# Shaping an antibody against the protease Prp

The surface covered by the antibody combined a helical face with two neighbouring strands and the short loop between them, mixing hydrophobic and acidic side chains. It belonged to Prp, the ribosomal-processing cysteine protease of *Vagococcus fluvialis*.

Target sequence: MIKAIFNIDRNLQHLTTDFTYTIMGHANHGEYGHDIVCAAVSALTASISNELIKSVPEELQEVDFTDGFVRVKLKLPNELILKDTFKVNYSIKLFSMLLGNMKQLSNEYPLNVSFQSDVKINLDELIQDE

Starting antibody Fv: VH: QVQLVQSGAEVKKPGASVKVSCKASGYNITDYLIHWVRQAPGQGLEYMGWIFPEDDATNYAQKFQGRVTMTRDTSISTVYMEVRRLRSDDTAVYYCATSLPFLRVWGQGTLVTVSS VL: DIVMTQSPSSLSASVGDRVTITCRASQNILNFLHWYQHEPGKAPKLLIYAASNLAGGVTSRFSGSGSGTDFTLTISTLQPEDFATYYCLQQFFSKSTFGGGTKVDIK

Computed backbone of the complex, before any changes:
């Protein structure tokens, strides 16, 4: 089973907001031809993680990309979020896309993907419109 | 300051086992993987596997599957790596490392010598 | 397993030389490639992460380039402290593998 865990630590008294995802329980080897869900999780995770690395490499902390375990923590200074740059908004959107897709996969394939999230706000609201 | 401190050098005979410790400080050991890497004399770095100390999940490189066991004692912020049925080609310096980020933080290394 | 082929296996160079080291992956690994410096008796030191990003506290003489299958580490002006062995490491959602290493010796 794949476990997908998403966290946001948004404390307005602190100077940063942390966006963390953890995806554990990678694809079983000898079953690749029959495990479309594992292929979808792997492709989404790799593509989004690669885009985060390209867009916000200096804001990435706690980063592992290994067999059976992926963790990425994106630490954004609140002042950087308020600047509303394309780069920062894009990175938050990438997080939102991974979260939303993992949630959908867990709903469609509950025996293959479990989803856990403490994210209780709309991430698009975090990217404020002026 | 994040730091990994390993146990001291060991000399073992073939067929014995060795258990190397790696103690973390400056962060919560349950939050990150601990990776293990070794280097035999005159050879390159060789990846061995990882442990997630939170839930004791492990992943071993195929070469080490069945001979290597990784465990933890979170009460003392420590992980262990054990190699069983030692052979002379297991003589190496063994390192623990963690991704804060990208395998940036390494232990000082532990020399294990296997000789008759 | 993803095989990392590193070349050359060794080279001799003088202080002030430009040094280029390559790694080739057996499959596309996007940018999930890191470079380490290693001296015997010391822990490996992260130089470059994700193909091209300089690690904190690392001199700008080091740079990384490439993506996909072909990657390059460059030392622009070799210094006495740079005589060491260099390794690439892939972390592409699989069992990590190191390249064979490149020993940089004094000419």

All structures and effects on binding described here were computed predictions, not measurements. Antibody residues carry H: or L: for the heavy or light chain and are numbered sequentially along each; target residues have no prefix. Each variant was compared with its parent, the best design up to that point.

## The acidic flanks and the target loop

When H:Y32K/L:F93S was introduced into the starting design, predicted binding weakened greatly. In CDR-H1, H:Y32 had hydrogen-bonded to E62, while L:F93 in CDR-L3 had rested against T45, A46, F65 and V70. The variant could not be placed reliably. Serine was probably too small and polar for that largely hydrophobic patch, although the lysine may also have contributed.

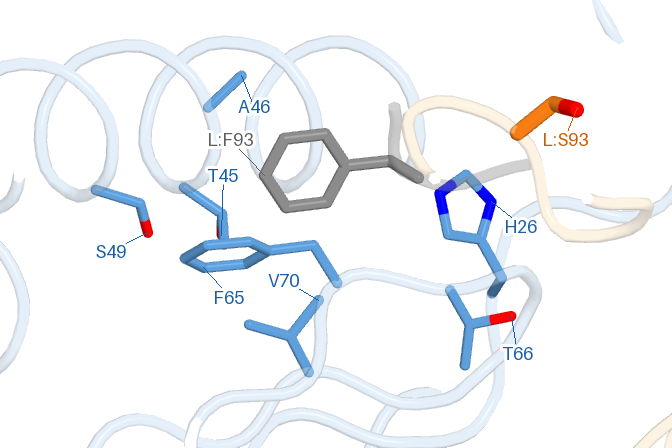
L:F93S is overlaid on the parent's pose near T45, A46, F65 and V70, with the old side chain gray, the new one orange and target residues blue. Dashes in these pictures mark polar contacts in a single prediction; the description keeps to bonds found in a majority of the models.

If H:Y32N/L:K95R was introduced instead, binding was expected to improve, and this variant became the parent. H:N32 gave up the hydrogen bond to E62, and L:R95 in CDR-L3 lost the lysine's salt bridge with D67. Elsewhere, H:S99 gained a hydrogen bond to the V63 backbone and H:F102 met I53, although H:D31 approached the like-charged E62. Better seating of CDR-H3 may have outweighed the losses, but neither edit could be credited alone.

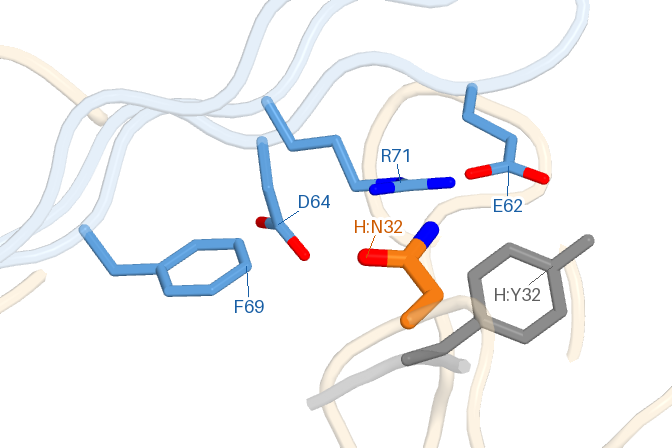
H:Y32N is shown with E62, D64, F69 and R71.

The L:S96T variant's affinity was estimated to be higher than the parent's, and the edit was kept. Serine at this CDR-L3 position had only grazed T66, whereas threonine hydrogen-bonded to it. The added methyl group plausibly held the hydroxyl in a suitable orientation.

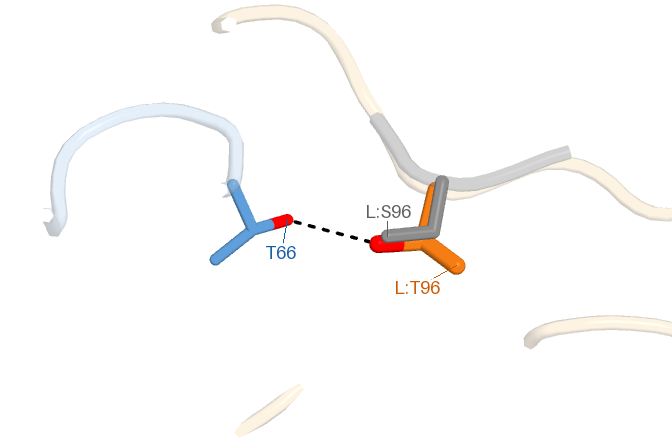
L:S96T is shown beside T66.

## The strand surface

When H:S99D was introduced, modelled binding fell sharply, and the parent stood. In CDR-H3, H:S99 had hydrogen-bonded to D64 and the V63 backbone. No dependable binding geometry emerged for aspartate, whose negative charge would presumably have been repelled by D64.

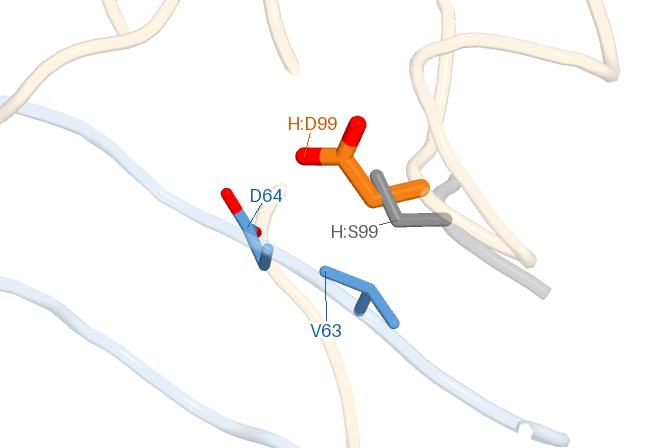
H:S99D is shown with V63 and D64.

If H:L33F/H:N59V was introduced, binding was predicted to become much weaker. H:L33 in CDR-H1 had leaned on F69, and H:N59 in CDR-H2 had hydrogen-bonded to D67. The new contacts were uncertain, but the ring may have crowded the strands, and valine lacked a hydrogen-bonding side chain. Both edits were dropped.

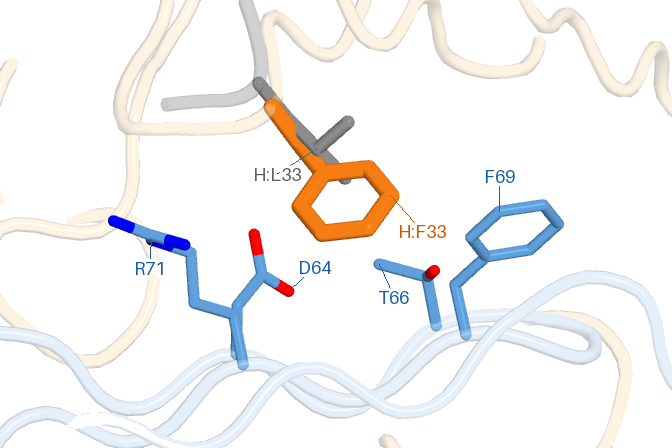
H:L33F is shown among D64, T66, F69 and R71.

## The helical face and the strand margins

The L:F92G variant's estimated affinity was lower than the parent's, so phenylalanine stayed. Its ring in CDR-L3 had lain against A46, whereas glycine merely brushed F65. The neighbouring L:F93 lost its packing with F65, and hydrogen bonds from H:N59 to D67 and H:S99 to V63 disappeared. A more flexible loop may have unsettled the wider interface.

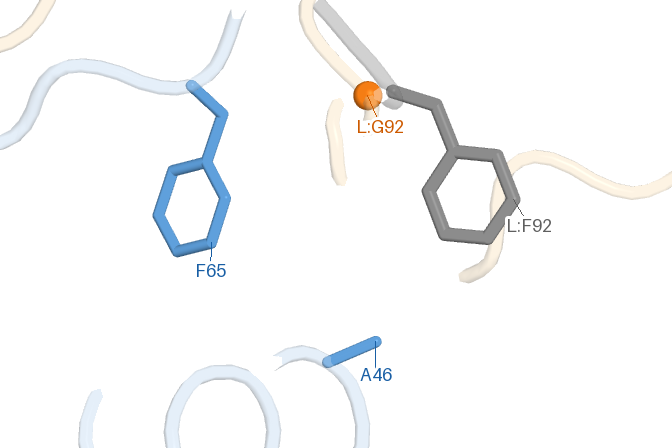
L:F92G is shown with A46 and F65.

When H:N32Y/L:T96S restored two starting residues, predicted binding weakened, and the parent was retained. H:Y32 recovered its packing and hydrogen bond with E62, but L:S96 lost the bond to T66. This agreed with the earlier benefit of L:S96T alone, while leaving the tyrosine's separate effect unresolved.

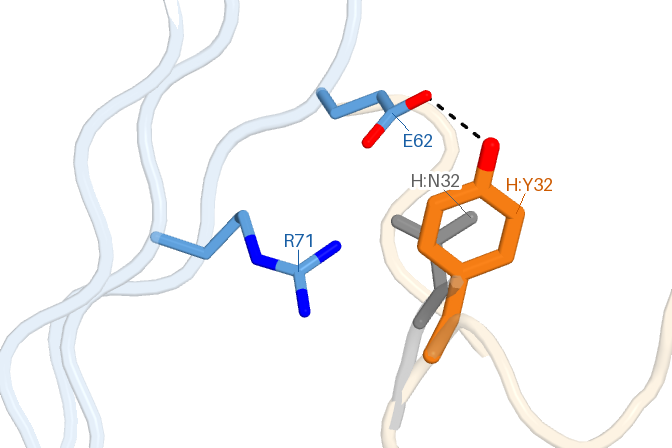
H:N32Y is shown with E62 and R71.

If H:P101L/L:F92Y was introduced, binding was expected to weaken greatly. In CDR-H3, H:P101 had fitted against E62 and V63; leucine kept only V63. L:Y92 scarcely reached A46, and hydrogen bonds to V63, D64 and D67 were lost elsewhere. New contacts, including a salt bridge from H:D55 to K3, apparently did not compensate. Removing the rigid proline may have reshaped the loop, and the pair was discarded.

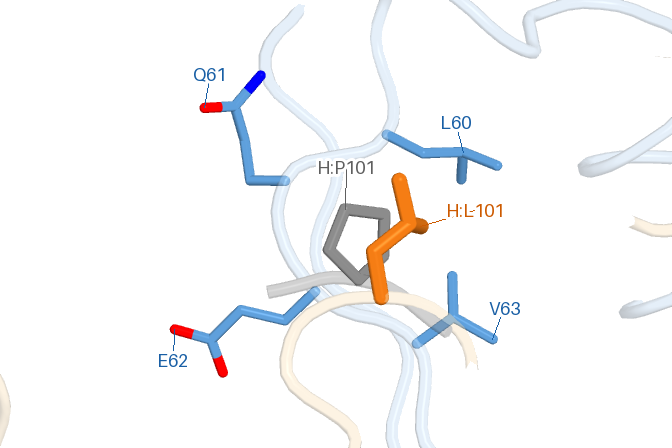
H:P101L is shown along L60, Q61, E62 and V63.

The H:F52L/L:Y49L variant's affinity was estimated to lie below the parent's, and it too was set aside. At H:52 in CDR-H2, leucine still met F69 but no longer M24. In the framework, L:Y49 had lain against P57 and hydrogen-bonded to its backbone, whereas leucine found no consistent partner. L:Q91 also lost its bond to D64, although H:E54 gained a salt bridge with R71. The aromatic residues probably supplied reach that leucine lacked.

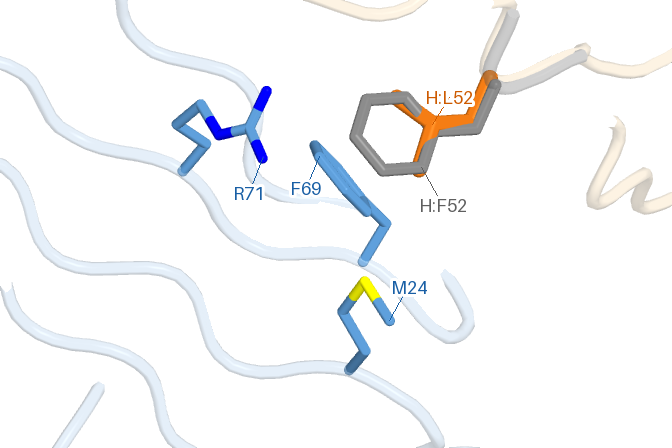
H:F52L is shown with M24, F69 and R71.

## Around V63 and D64

When H:H35R/H:P101N was introduced, computed binding dropped steeply, leaving the parent in place. H:H35 in CDR-H1 had hydrogen-bonded to D64, and H:P101 had covered E62 and V63. No trustworthy complex was obtained. Arginine may have been too long despite its complementary charge, or asparagine may have loosened CDR-H3.

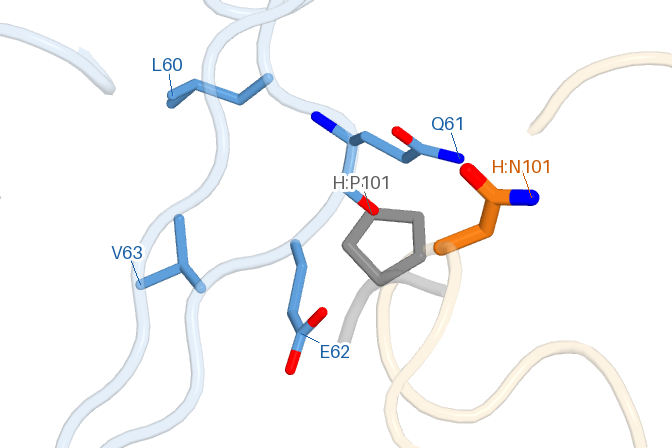
H:P101N is shown beside L60, Q61, E62 and V63.

If H:S99F was introduced, binding was predicted to weaken severely, so serine remained. Phenylalanine pressed against V63 and D64 but made none of serine's hydrogen bonds, while H:F102 lost its packing with I53 and L:Y49 with P57. Together with H:S99D, this suggested a site suited to a small, uncharged hydrogen-bond donor.

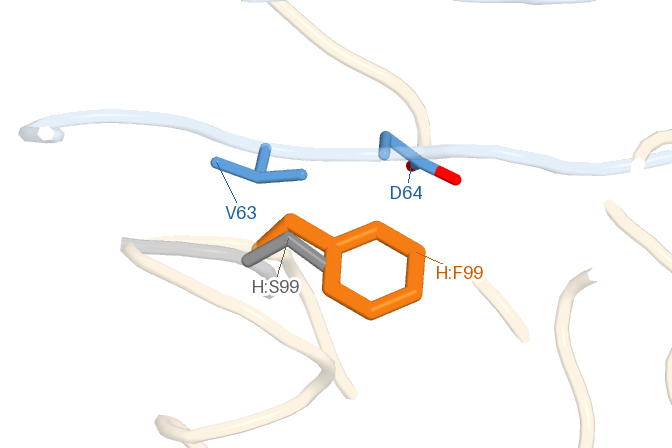
H:S99F is shown with V63 and D64.

## Along the strand and into the adjoining patch

The L:F93I/L:S94G variant's estimated affinity was far below the parent's, and neither edit was kept. L:F93 had contacted S42, T45, A46, F65 and V70; isoleucine retained only S42. Glycine lost the backbone hydrogen bond between L:S94 and D67, and L:Q91 switched from D64 to the F65 backbone. Either isoleucine's branching near the main chain or glycine's flexibility could have distorted CDR-L3.

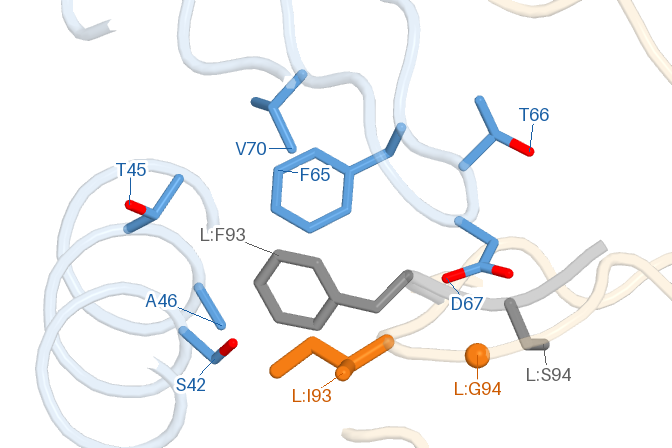
L:F93I/L:S94G is shown near S42, A46, F65, T66 and D67.

When H:P101W was introduced, modelled binding weakened greatly, and proline stayed. Its fit against E62 and V63 gave way to a complex too uncertain to interpret. This single edit supported the inference that the position suited a compact, constrained residue, as the paired leucine and asparagine edits had hinted.

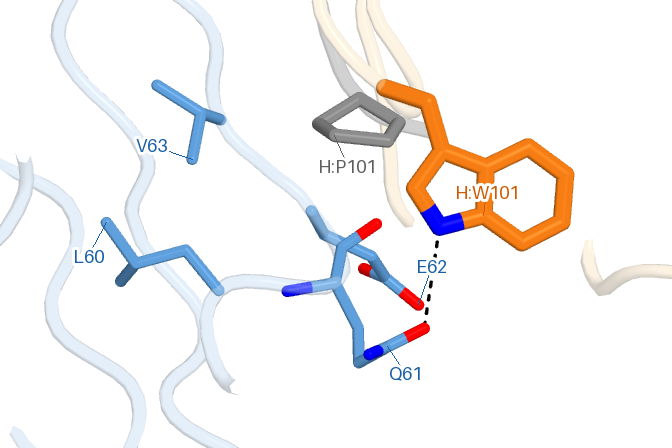
H:P101W is shown with L60, Q61, E62 and V63.

If H:L33H was introduced, binding was expected to fall substantially, and the edit was rejected. Leucine had rested on F69; histidine also reached T66 and hydrogen-bonded to D64. However, H:H35 lost its own bond to D64, and H:W50 lost its F69 packing and its bond to the D67 backbone. The histidine seemed to gain contacts at its neighbours' expense.

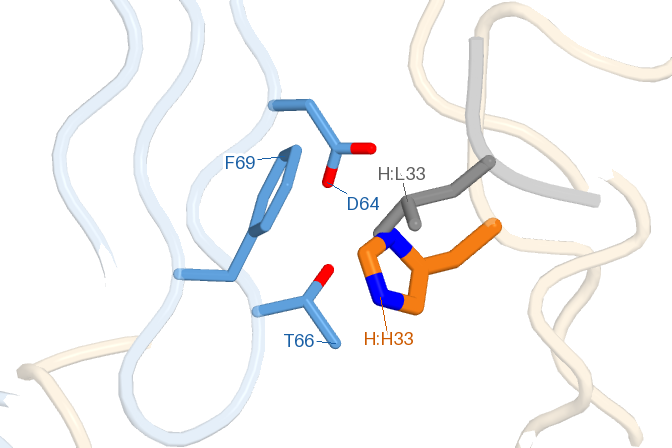
H:L33H is shown among D64, T66 and F69.

The L:F93L variant's affinity was estimated to exceed the parent's, and the edit was adopted. Leucine gave up T45, A46 and V70 but kept S42 and F65. Both L:L93 and L:F92 now formed main-chain hydrogen bonds with F65, while H:P101 gained packing with Q61 and L:F32 with S49. Leucine, more hydrophobic than serine and branched farther out than isoleucine, may have let the loop settle against the strand.

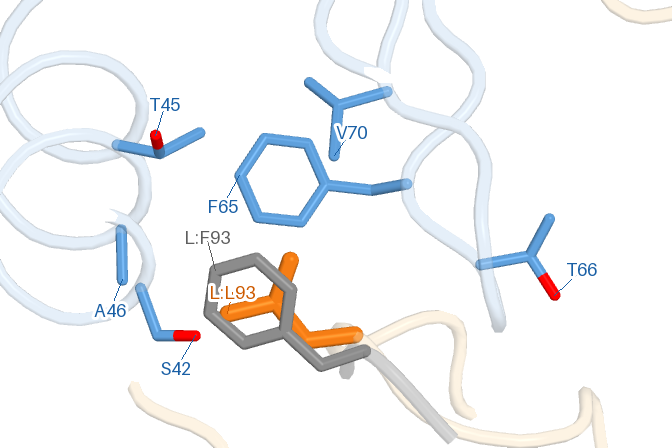
L:F93L is shown with S42, T45, A46, F65, T66 and V70.

## The whole interface

The best design carried H:Y32N/L:F93L/L:K95R/L:S96T and was predicted to bind far better than the starting antibody.

Final sequence: VH: QVQLVQSGAEVKKPGASVKVSCKASGYNITDNLIHWVRQAPGQGLEYMGWIFPEDDATNYAQKFQGRVTMTRDTSISTVYMEVRRLRSDDTAVYYCATSLPFLRVWGQGTLVTVSS VL: DIVMTQSPSSLSASVGDRVTITCRASQNILNFLHWYQHEPGKAPKLLIYAASNLAGGVTSRFSGSGSGTDFTLTISTLQPEDFATYYCLQQFLSRTTFGGGTKVDIK

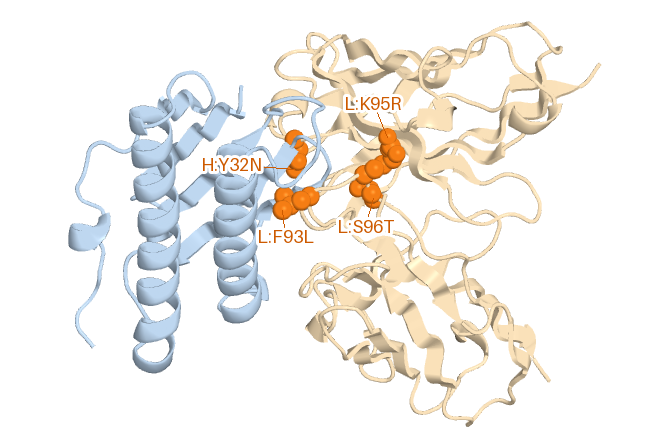
The final complex is shown with the target pale blue, the antibody pale orange and the changed side chains as orange spheres.

The predictions favored a binder that paired its backbone with the target from V63 to D67, through H:S99, H:F102, L:F92, L:L93 and L:S94. Around this core they favored a small hydroxyl side chain at H:99, proline at H:101, leucine at L:93 and threonine at L:96, with H:H35 and L:Q91 hydrogen-bonding to D64 and H:N59 to D67. Leucine at H:33 and aromatic residues at H:50, H:52, L:32, L:49 and L:92 supplied the surrounding packing.

They disfavored negative charge or bulk at H:99, replacement of H:P101, rings at H:33 and glycine at L:92 or L:94, although some of that evidence came only from paired edits. Added contacts were not favored when they displaced the hydrogen bonds along the strand.